# Side-chain swaps in a nanobody designed against a CDI immunity protein

The target is a CDI immunity protein domain-containing protein from Gammaproteobacteria, and the sequence used may represent a single domain.

Target sequence: MNERLFEDIDCKNDPLWIAKEFFNSINGPLFIRSITYLVNGIGYGDEYFSCDFPDELDEDEEYFDGVKFRYHDDELVMSKNNFREYIVKACEKFKDLNPDRVREIDKILSDL

Starting nanobody: QVQLQESGGGLVQPGGSLTLSCAASGYTRFIRYMGWFRQAPGKENEGVAAIRRSRGRTTYADSVKGRFTISRDNAKDTVYLRMNSLKPEDTAIYYCASLSFPSLDPEDQRYWGQGTQVTVSS

Predicted starting complex, target first:
């Protein structure tokens, strides 16, 4: 079953589409590990997608206020409140697709 | 798209020192972390040390804390593992890896080198 966490993404009209693609990209064996780090402000990414936090910046890196998502060549800086909202949305869909992982997800969400 | 090449392994007596090197090549600009892992004969692969490319934050396995030091030279895309006070139980094939997380879990690694043998023996 290869269902996505966020379906029918409208990259033209959805200002948050980059974040939705990021969460779809981590939907798999590493989802719980990825979410665990992200809720603790520890970024994740590779050459295709990433999520980064300002506390991880070196002095010579450009500042951003919020949470920065990248999907290929496109970037989005999301507010901390929107980030928390989308973490919850991604986790709730993951639980629907993975009912045997509900307890693990609920533990992560209790620390938000 | 990333190649990792280890060097610096060898035979050393207990209490001795070695420094391992790992050079990364290819599409290295997106590497967040690099680390060292090891596999002794008949044992599972285990994390030894990891370093963040930016800022140089480090993580060590408890078994090597105070004896091993990981460091980086970002201009050369190279990380080093300085191993002091070596013990026979440090004998293993040491692998360099690129990492997606600040984690010593072998399953969290993306690219692996071919390994370099370290033998600590009288």
């Amino acid at each position: 079953m290869n269902e996505r966490l966020f379906e029918d993404i409208d990259c033209k009209n959805d200002p948050l589409w980059i974040a939705k693609e990021f969460f779809n990209s981590i939907n798999g064996p590493l989802f719980i590990r990825s979410i665990t780090y992200l809720v603790n402000g520890i970024g994740y990414g590779d050459e295709y997608f990433s999520c980064d936090f300002p506390d991880e910046l070196d002095e010579d890196e450009e500042y951003f206020d919020g949470v920065k998502f990248r999907y290929h060549d496109d970037e989005l800086v999301m507010s901390k409140n929107n980030f928390r909202e989308y973490i919850v949305k991604a986790c709730e869909k993951f639980k629907d697709l993975n009912p045997d992982r509900v307890r693990e997800i609920d533990k992560i969400l209790s620390d938000l | 798209q990333v190649q990792l090449q280890e060097s610096g392994g060898g035979l050393v007596q207990p209490g001795g020192s070695l420094t391992l090197s790992c050079a990364a090549s290819g599409y290295t600009r997106f590497i967040r972390y690099m680390g060292w892992f090891r596999q002794a004969p008949g044992k599972e692969n285990e994390g030894v040390a990891a370093i963040r490319r930016s800022r140089g934050r480090t993580t060590y396995a408890d078994s090597v804390k105070g004896r091993f030091t990981i460091s980086r030279d970002n201009a050369k895309d190279t990380v080093y593992l300085r191993m002091n006070s070596l013990k026979p139980e440090d004998t293993a094939i040491y692998y360099c890896a690129s990492l997606s997380f600040p984690s010593l879990d072998p399953e969290d690694q993306r690219y692996w080198g071919q390994g370099t043998q370290v033998t600590v023996s009288s």

The site on the target combines a helical stretch bearing Arg33, Ser34 and Tyr37, a loop running from Ile42 to Glu47, and an acidic region around Asp52, Glu56, Asp58 and Glu61. The nanobody meets it with all three CDR loops. Numbering is sequential along each chain and follows no antibody scheme.

All structures and changes in binding described here are predictions, not measurements. Each candidate is built from and compared with the parent, the best design up to that point. Swaps always refer to the binder.

## 1. S54G

S54G in CDR2 leaves predicted binding about the same, and the parent stands. The binder's Ser54 hydrogen-bonds to target Asp58, whereas glycine only grazes Glu56 and Asp58. Binder Phe101 also gains contact with target Arg33. The serine's hydrogen bond appears to be worth little.

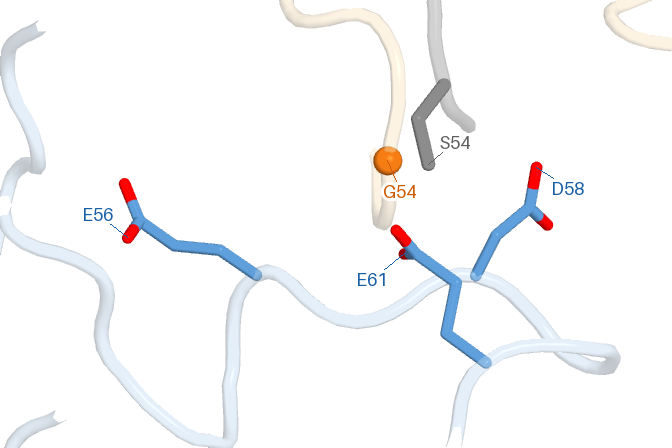
The S54G swap near target Glu56, Asp58 and Glu61, with the old side chain in gray, the new one in orange and target residues in blue. Here and below, any dashes link polar atoms that lie close in one sampled model; the text follows the consensus of the predictions, so the two can differ.

## 2. R32W and F101V

The calculation disfavors R32W in CDR1 combined with F101V in CDR3, and the pair is dropped. In the parent, binder Arg32 lies against target Tyr44 and Gly45 and forms a salt bridge with Asp52. Binder Phe101 rests against target Ser34, Tyr37 and Tyr44. The candidate cannot be placed reliably on the target, and either the lost charge or the lost ring could be responsible.

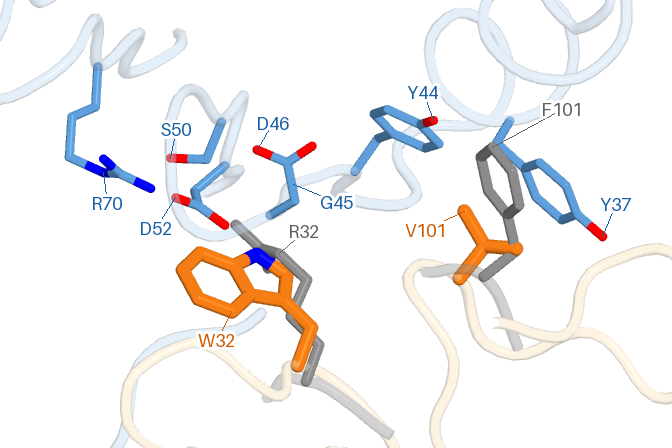
R32W and F101V, shown with target residues including Tyr37, Tyr44 and Asp52.

## 3. F101T

F101T alone is disfavored and is not kept. The model finds no dependable binding arrangement. Threonine is small and polar, and probably cannot cover the surface around target Tyr37 and Tyr44 as the phenyl ring does.

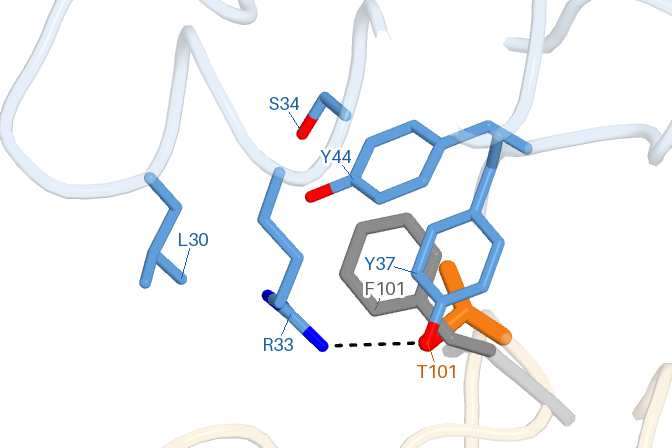
F101T beside target Ser34, Tyr37 and Tyr44.

## 4. R55V and F101Y

R55V in CDR2 together with F101Y makes no appreciable difference to the prediction, so the parent remains. Binder Tyr101 preserves the ring's contacts and adds a hydrogen bond to target Ser34. Binder Val55 still touches target Glu56 but lacks the arginine's hydrogen bonds to Asp55, Leu57 and Asp58, while binder Ser54 settles against Asp58. Both swaps may be tolerated, or a gain at one may offset a loss at the other.

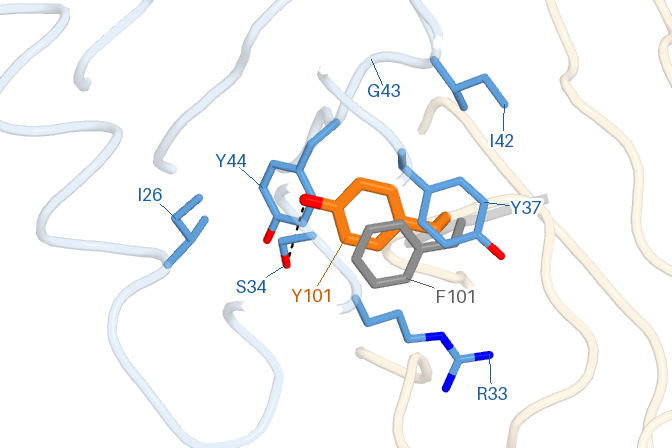
F101Y among target residues including Ser34, Tyr37 and Tyr44.

## 5. F30I and Y111D

With F30I in CDR1 and Y111D in CDR3, predicted binding is essentially level, and neither is retained. Binder Ile30 keeps contact with target Asp46 and Glu47 but no longer reaches Arg70. Binder Asp111 loses the tyrosine's faint contact with target Glu47. Elsewhere, binder Arg110 trades its salt bridge to target Asp46 for a hydrogen bond to the Gly45 backbone, and binder Phe101 reaches target Arg33. Position 30 does not seem to require a ring.

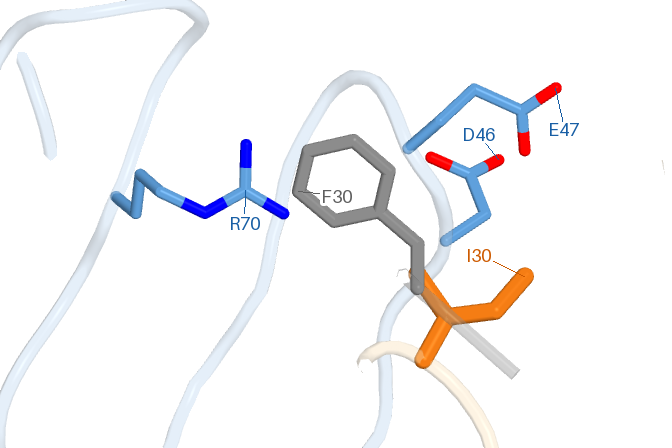
F30I next to target Asp46, Glu47 and Arg70.

## 6. S54N and F101S

S54N paired with F101S is disfavored by the calculation and discarded. The swaps replace the binder serine bonded to target Asp58 and the ring lying against Tyr37 and Tyr44, and the resulting complex is uncertain. Given the result for threonine at 101, the lost ring is the likelier cause, although asparagine is not tested separately.

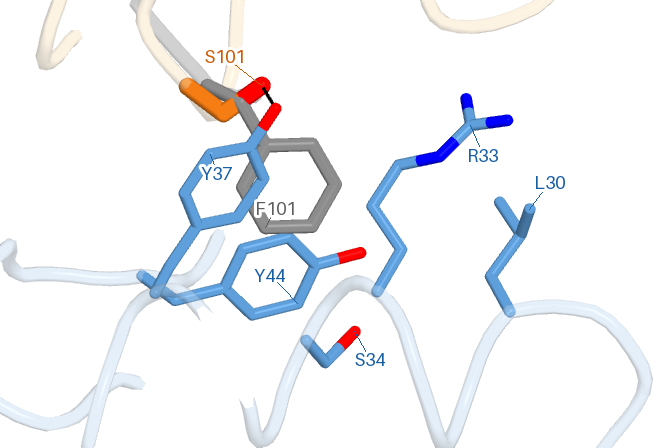
F101S with nearby target residues including Ser34, Tyr37 and Tyr44.

## 7. R32Q

The calculation disfavors R32Q, leaving the parent in place. No reliable complex emerges. Glutamine can form hydrogen bonds, but it is shorter than arginine and cannot make the salt bridge to target Asp52. As with the tryptophan candidate, the result suggests that this spot needs a long, positively charged side chain.

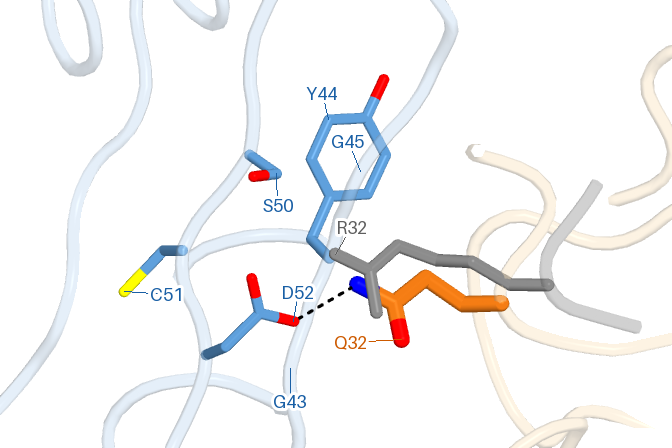
R32Q near target Tyr44, Gly45, Ser50 and Asp52.

## 8. Q109V

Q109V in CDR3 is favored by the calculation, and this candidate becomes the parent. Neither glutamine nor valine makes lasting contact with the target, so contacts do not explain the gain. A β-branched residue might restrict the loop's shape, but that is conjecture.

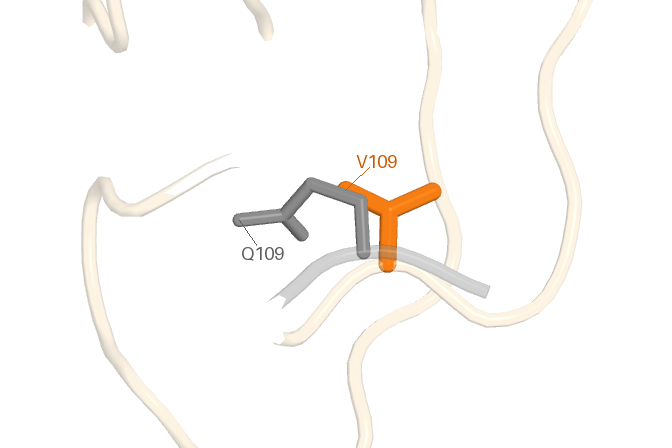
Q109V, with no target residue close enough to be drawn.

## 9. R52K

R52K in CDR2 has no clear effect on predicted binding and is not adopted. Lysine keeps the salt bridge to target Glu56 but gives up the arginine's packing and its hydrogen bond to that residue's backbone. Binder Arg110 also loses its packing against target Asp46. The additional contacts of binder Arg52 appear dispensable in this parent.

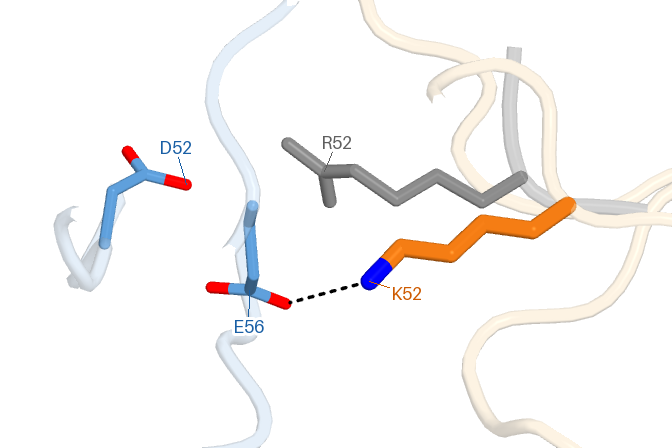
R52K alongside target Asp52 and Glu56.

## 10. S54D and F101Y

The combination of S54D and F101Y is strongly disfavored and is set aside. In the parent, binder Ser54 now hydrogen-bonds to target Glu61, and binder Phe101 touches Ser34, Tyr37, Gly43 and Tyr44. The candidate has no trustworthy placement. Since tyrosine at 101 appears in candidate 4 without a net penalty, suspicion falls on the aspartate, which target Glu56, Asp58 and Glu61 would be expected to repel.

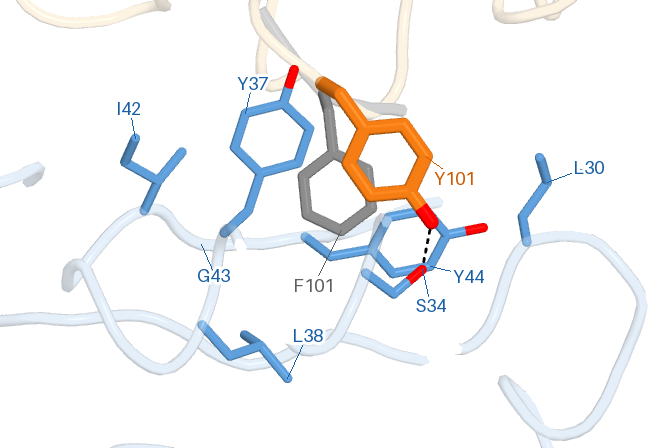
F101Y with target residues including Ser34, Tyr37, Leu38 and Tyr44.

## 11. R110E

R110E in CDR3 is disfavored, and the parent is unchanged. Binder Arg110 forms salt bridges with target Asp46 and Glu47, whereas glutamate makes no persistent contact. Binder Tyr27 also loses touch with target Glu47, and binder Arg52 loses part of its hold on Glu56. Repulsion from the acidic loop is a plausible cause, but a charge reversal cannot show whether the original salt bridges are needed.

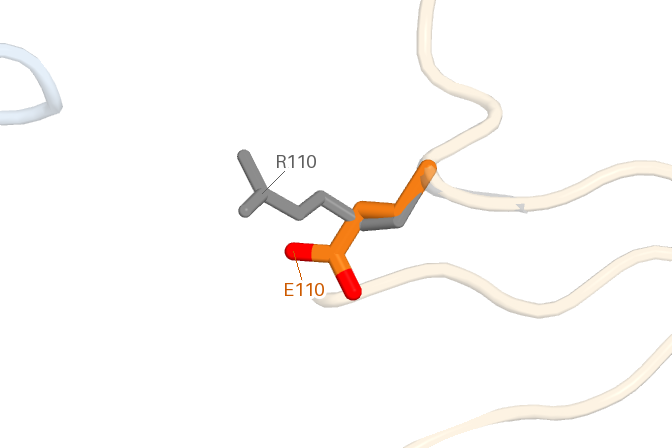
R110E, with the old binder laid onto the new pose and no target residue near enough to be drawn.

## 12. F30Y and S103F

The calculation disfavors F30Y with S103F in CDR3, and neither is carried forward. Binder Tyr30 touches target Asp46 and Glu47 just as phenylalanine does. Binder Phe103 lies against target Tyr37 and Ile42, where serine only brushes Tyr37. Binder Asp108 gains packing against target Arg33, while binder Tyr111 loses a hydrogen bond to Glu47. These contacts offer no clear reason for the decline, and they show that added contact need not improve a prediction.

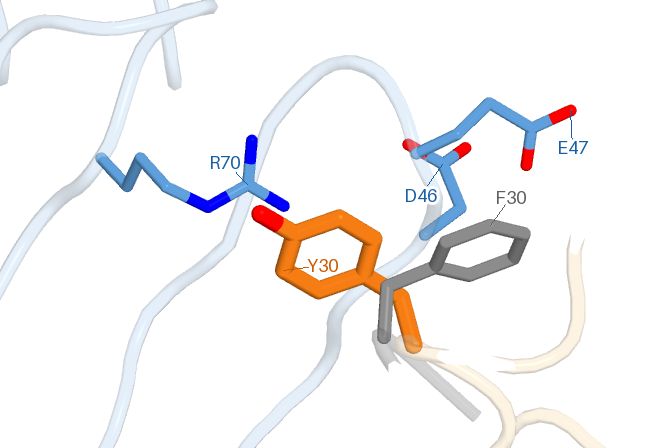
F30Y beside target Asp46, Glu47 and Arg70.

## 13. F30L and R52S

F30L with R52S is neither favored nor disfavored, so the parent stays. Binder Leu30 maintains contact with target Asp46 and Glu47. Binder Ser52 loses the arginine's interactions with target Glu56, though binder Ser54 now lies against that residue. Binder Arg55 also releases target Leu57, and binder Arg110 loses its salt bridge to Asp46. Unless the leucine compensates, even the charge at binder position 52 appears optional.

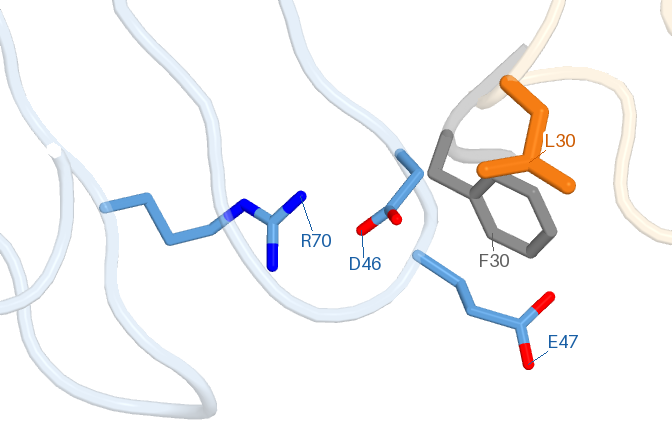
F30L near target Asp46, Glu47 and Arg70.

## 14. D108Q and Y111F

D108Q and Y111F, both in CDR3, are together strongly favored by the calculation and form the new parent. Binder Gln108 gives up the aspartate's salt bridge to target Arg33 and only skims Leu30 and Arg33. Binder Phe111 stays against target Glu47 without the tyrosine's hydrogen bond.

Elsewhere, binder Phe101 gains contact with target Leu38, and binder Ser103 sits more firmly against Tyr37. Binder Tyr27 loses contact with target Glu47, binder Arg52 its hydrogen bond to the Glu56 backbone, and binder Arg110 its salt bridge to Asp46. CDR3 may seat better against the helix, and removing a negative charge may suit this acidic target. Neither swap can be credited alone.

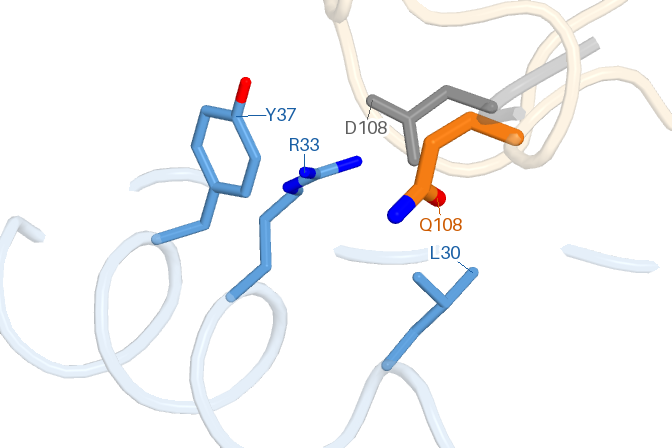
D108Q with target Leu30, Arg33 and Tyr37.

## 15. R52K and S54T

R52K combined with S54T is disfavored and goes no further. Binder Lys52 retains the packing and salt bridge with target Glu56. Binder Thr54 hydrogen-bonds to the Glu56 backbone and lies against Asp58, where serine makes only glancing contact. The contacts do not account for the loss. Lysine alone is neutral in an earlier parent, which points tentatively to the branched threonine or to the combination.

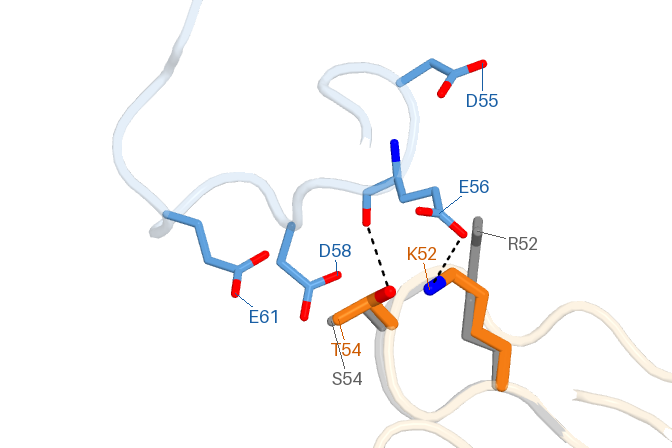
S54T and R52K near target Asp55, Glu56, Asp58 and Glu61.

## 16. R57V and R110L

The calculation favors R57V in CDR2 together with R110L, and both pass into the new parent. Binder position 57 has no sustained target contact with either side chain. Binder Leu110 keeps the packing against target Asp46 while forfeiting the salt bridge to Glu47. The individual contributions are unresolved, but that salt bridge is not required. The penalty for glutamate at 110 therefore more likely reflects its negative charge than the absence of arginine.

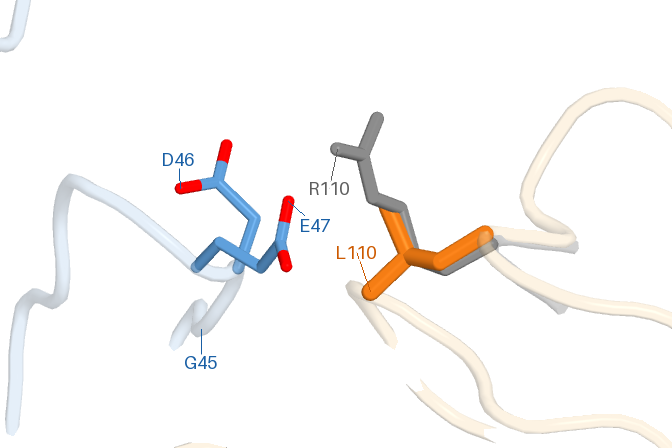
R110L beside target Gly45, Asp46 and Glu47.

## 17. P106A

Predicted binding holds steady with P106A in CDR3, and proline is retained. Neither residue engages the target, although binder Gln108 loses its packing against target Arg33. The loop does not seem to depend on proline's rigidity here.

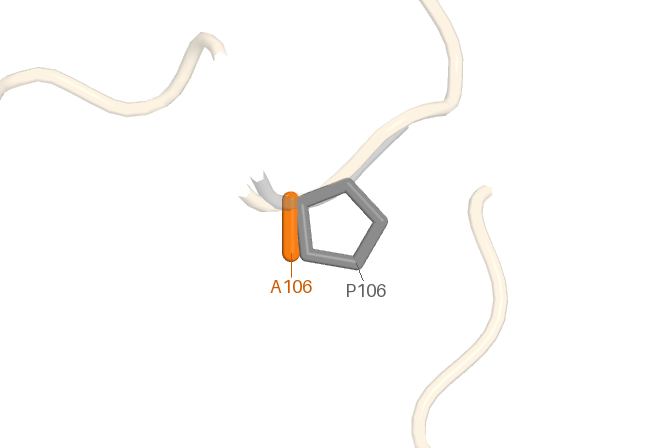
P106A, with no target residue within drawing distance.

## 18. R29D

R29D in CDR1 is strongly disfavored by the calculation and is not kept. Binder Arg29 makes no regular contact with the target, yet the candidate cannot be docked with confidence. No lost contact explains this. Longer-range repulsion from the acidic surface is possible, as is a change in the shape of CDR1.

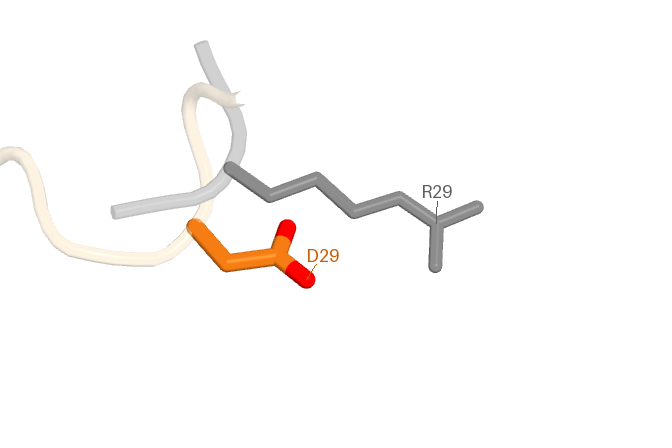
R29D, with no target residue close enough to appear.

## 19. E107D and L110F

The calculation strongly disfavors E107D with L110F, both in CDR3, and the parent is retained. Binder Glu107 rests against target Leu30, and binder Leu110 against Asp46, but the candidate's placement is unreliable. The shorter aspartate may fail to reach Leu30, or the rigid phenyl ring may crowd the loop around Asp46. The two effects cannot be separated.

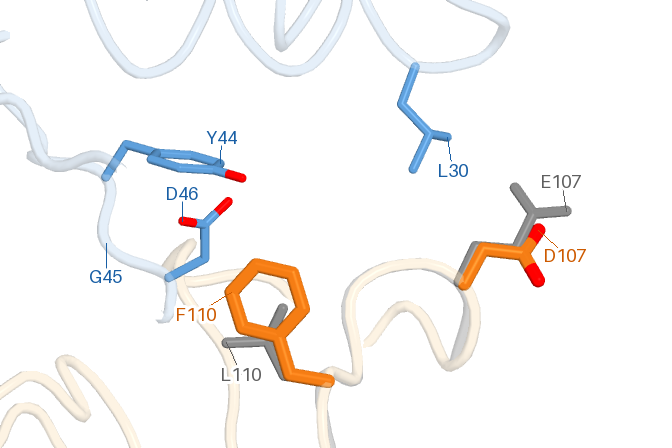
L110F and E107D, with the variant laid onto the earlier design's pose near target Leu30, Tyr44, Gly45 and Asp46.

## The final design

The best design is candidate 16, which carries R57V, D108Q, Q109V, R110L and Y111F. The calculation strongly favors it over the starting nanobody and models its interface with confidence.

Final nanobody: QVQLQESGGGLVQPGGSLTLSCAASGYTRFIRYMGWFRQAPGKENEGVAAIRRSRGVTTYADSVKGRFTISRDNAKDTVYLRMNSLKPEDTAIYYCASLSFPSLDPEQVLFWGQGTQVTVSS

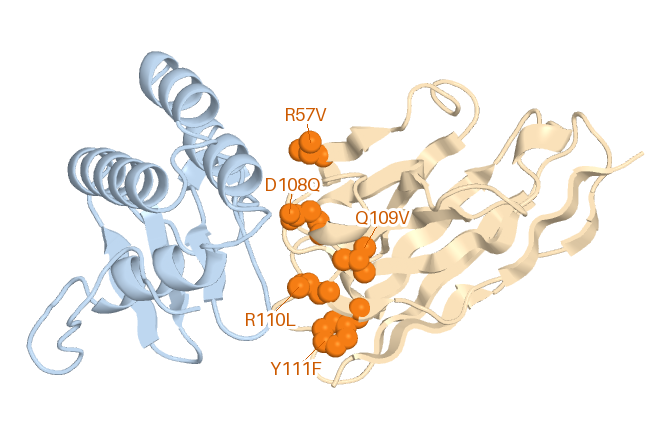
The whole final complex, with the target in pale blue, the binder in pale orange and side chains that differ from the start as orange spheres.

## What the predictions favor

Binder positions 101 and 32 appear to anchor the interface. At 101 the predictions favor an aromatic ring, and the final phenylalanine lies against target Ser34, Tyr37, Leu38 and the stretch from Ile42 to Tyr44. At 32 they favor arginine, which pairs with target Asp52 and hydrogen-bonds to Ser50 despite the nearby positive charge of Arg70. Binder Tyr33, Ser100, Pro102 and Asp105 contribute surrounding contacts but are never varied.

At the end of CDR3, the predictions favor uncharged, mostly hydrophobic residues: Gln108 by target Arg33, Val109 away from the target, Leu110 against Asp46 and Phe111 against Glu47. Only the valine's benefit is isolated. Binder position 30 appears to accept phenylalanine, isoleucine or leucine, position 54 suits serine or glycine, and position 52 tolerates some variation.

The predictions argue against small side chains at 101 and against replacing Arg32. They also discourage new negative charge at 29, 110 and probably 54, although a candidate with aspartate at 111 shows no net penalty. Extra hydrogen bonds and salt bridges are a poor guide on their own, since the favored paired swaps both give up such interactions.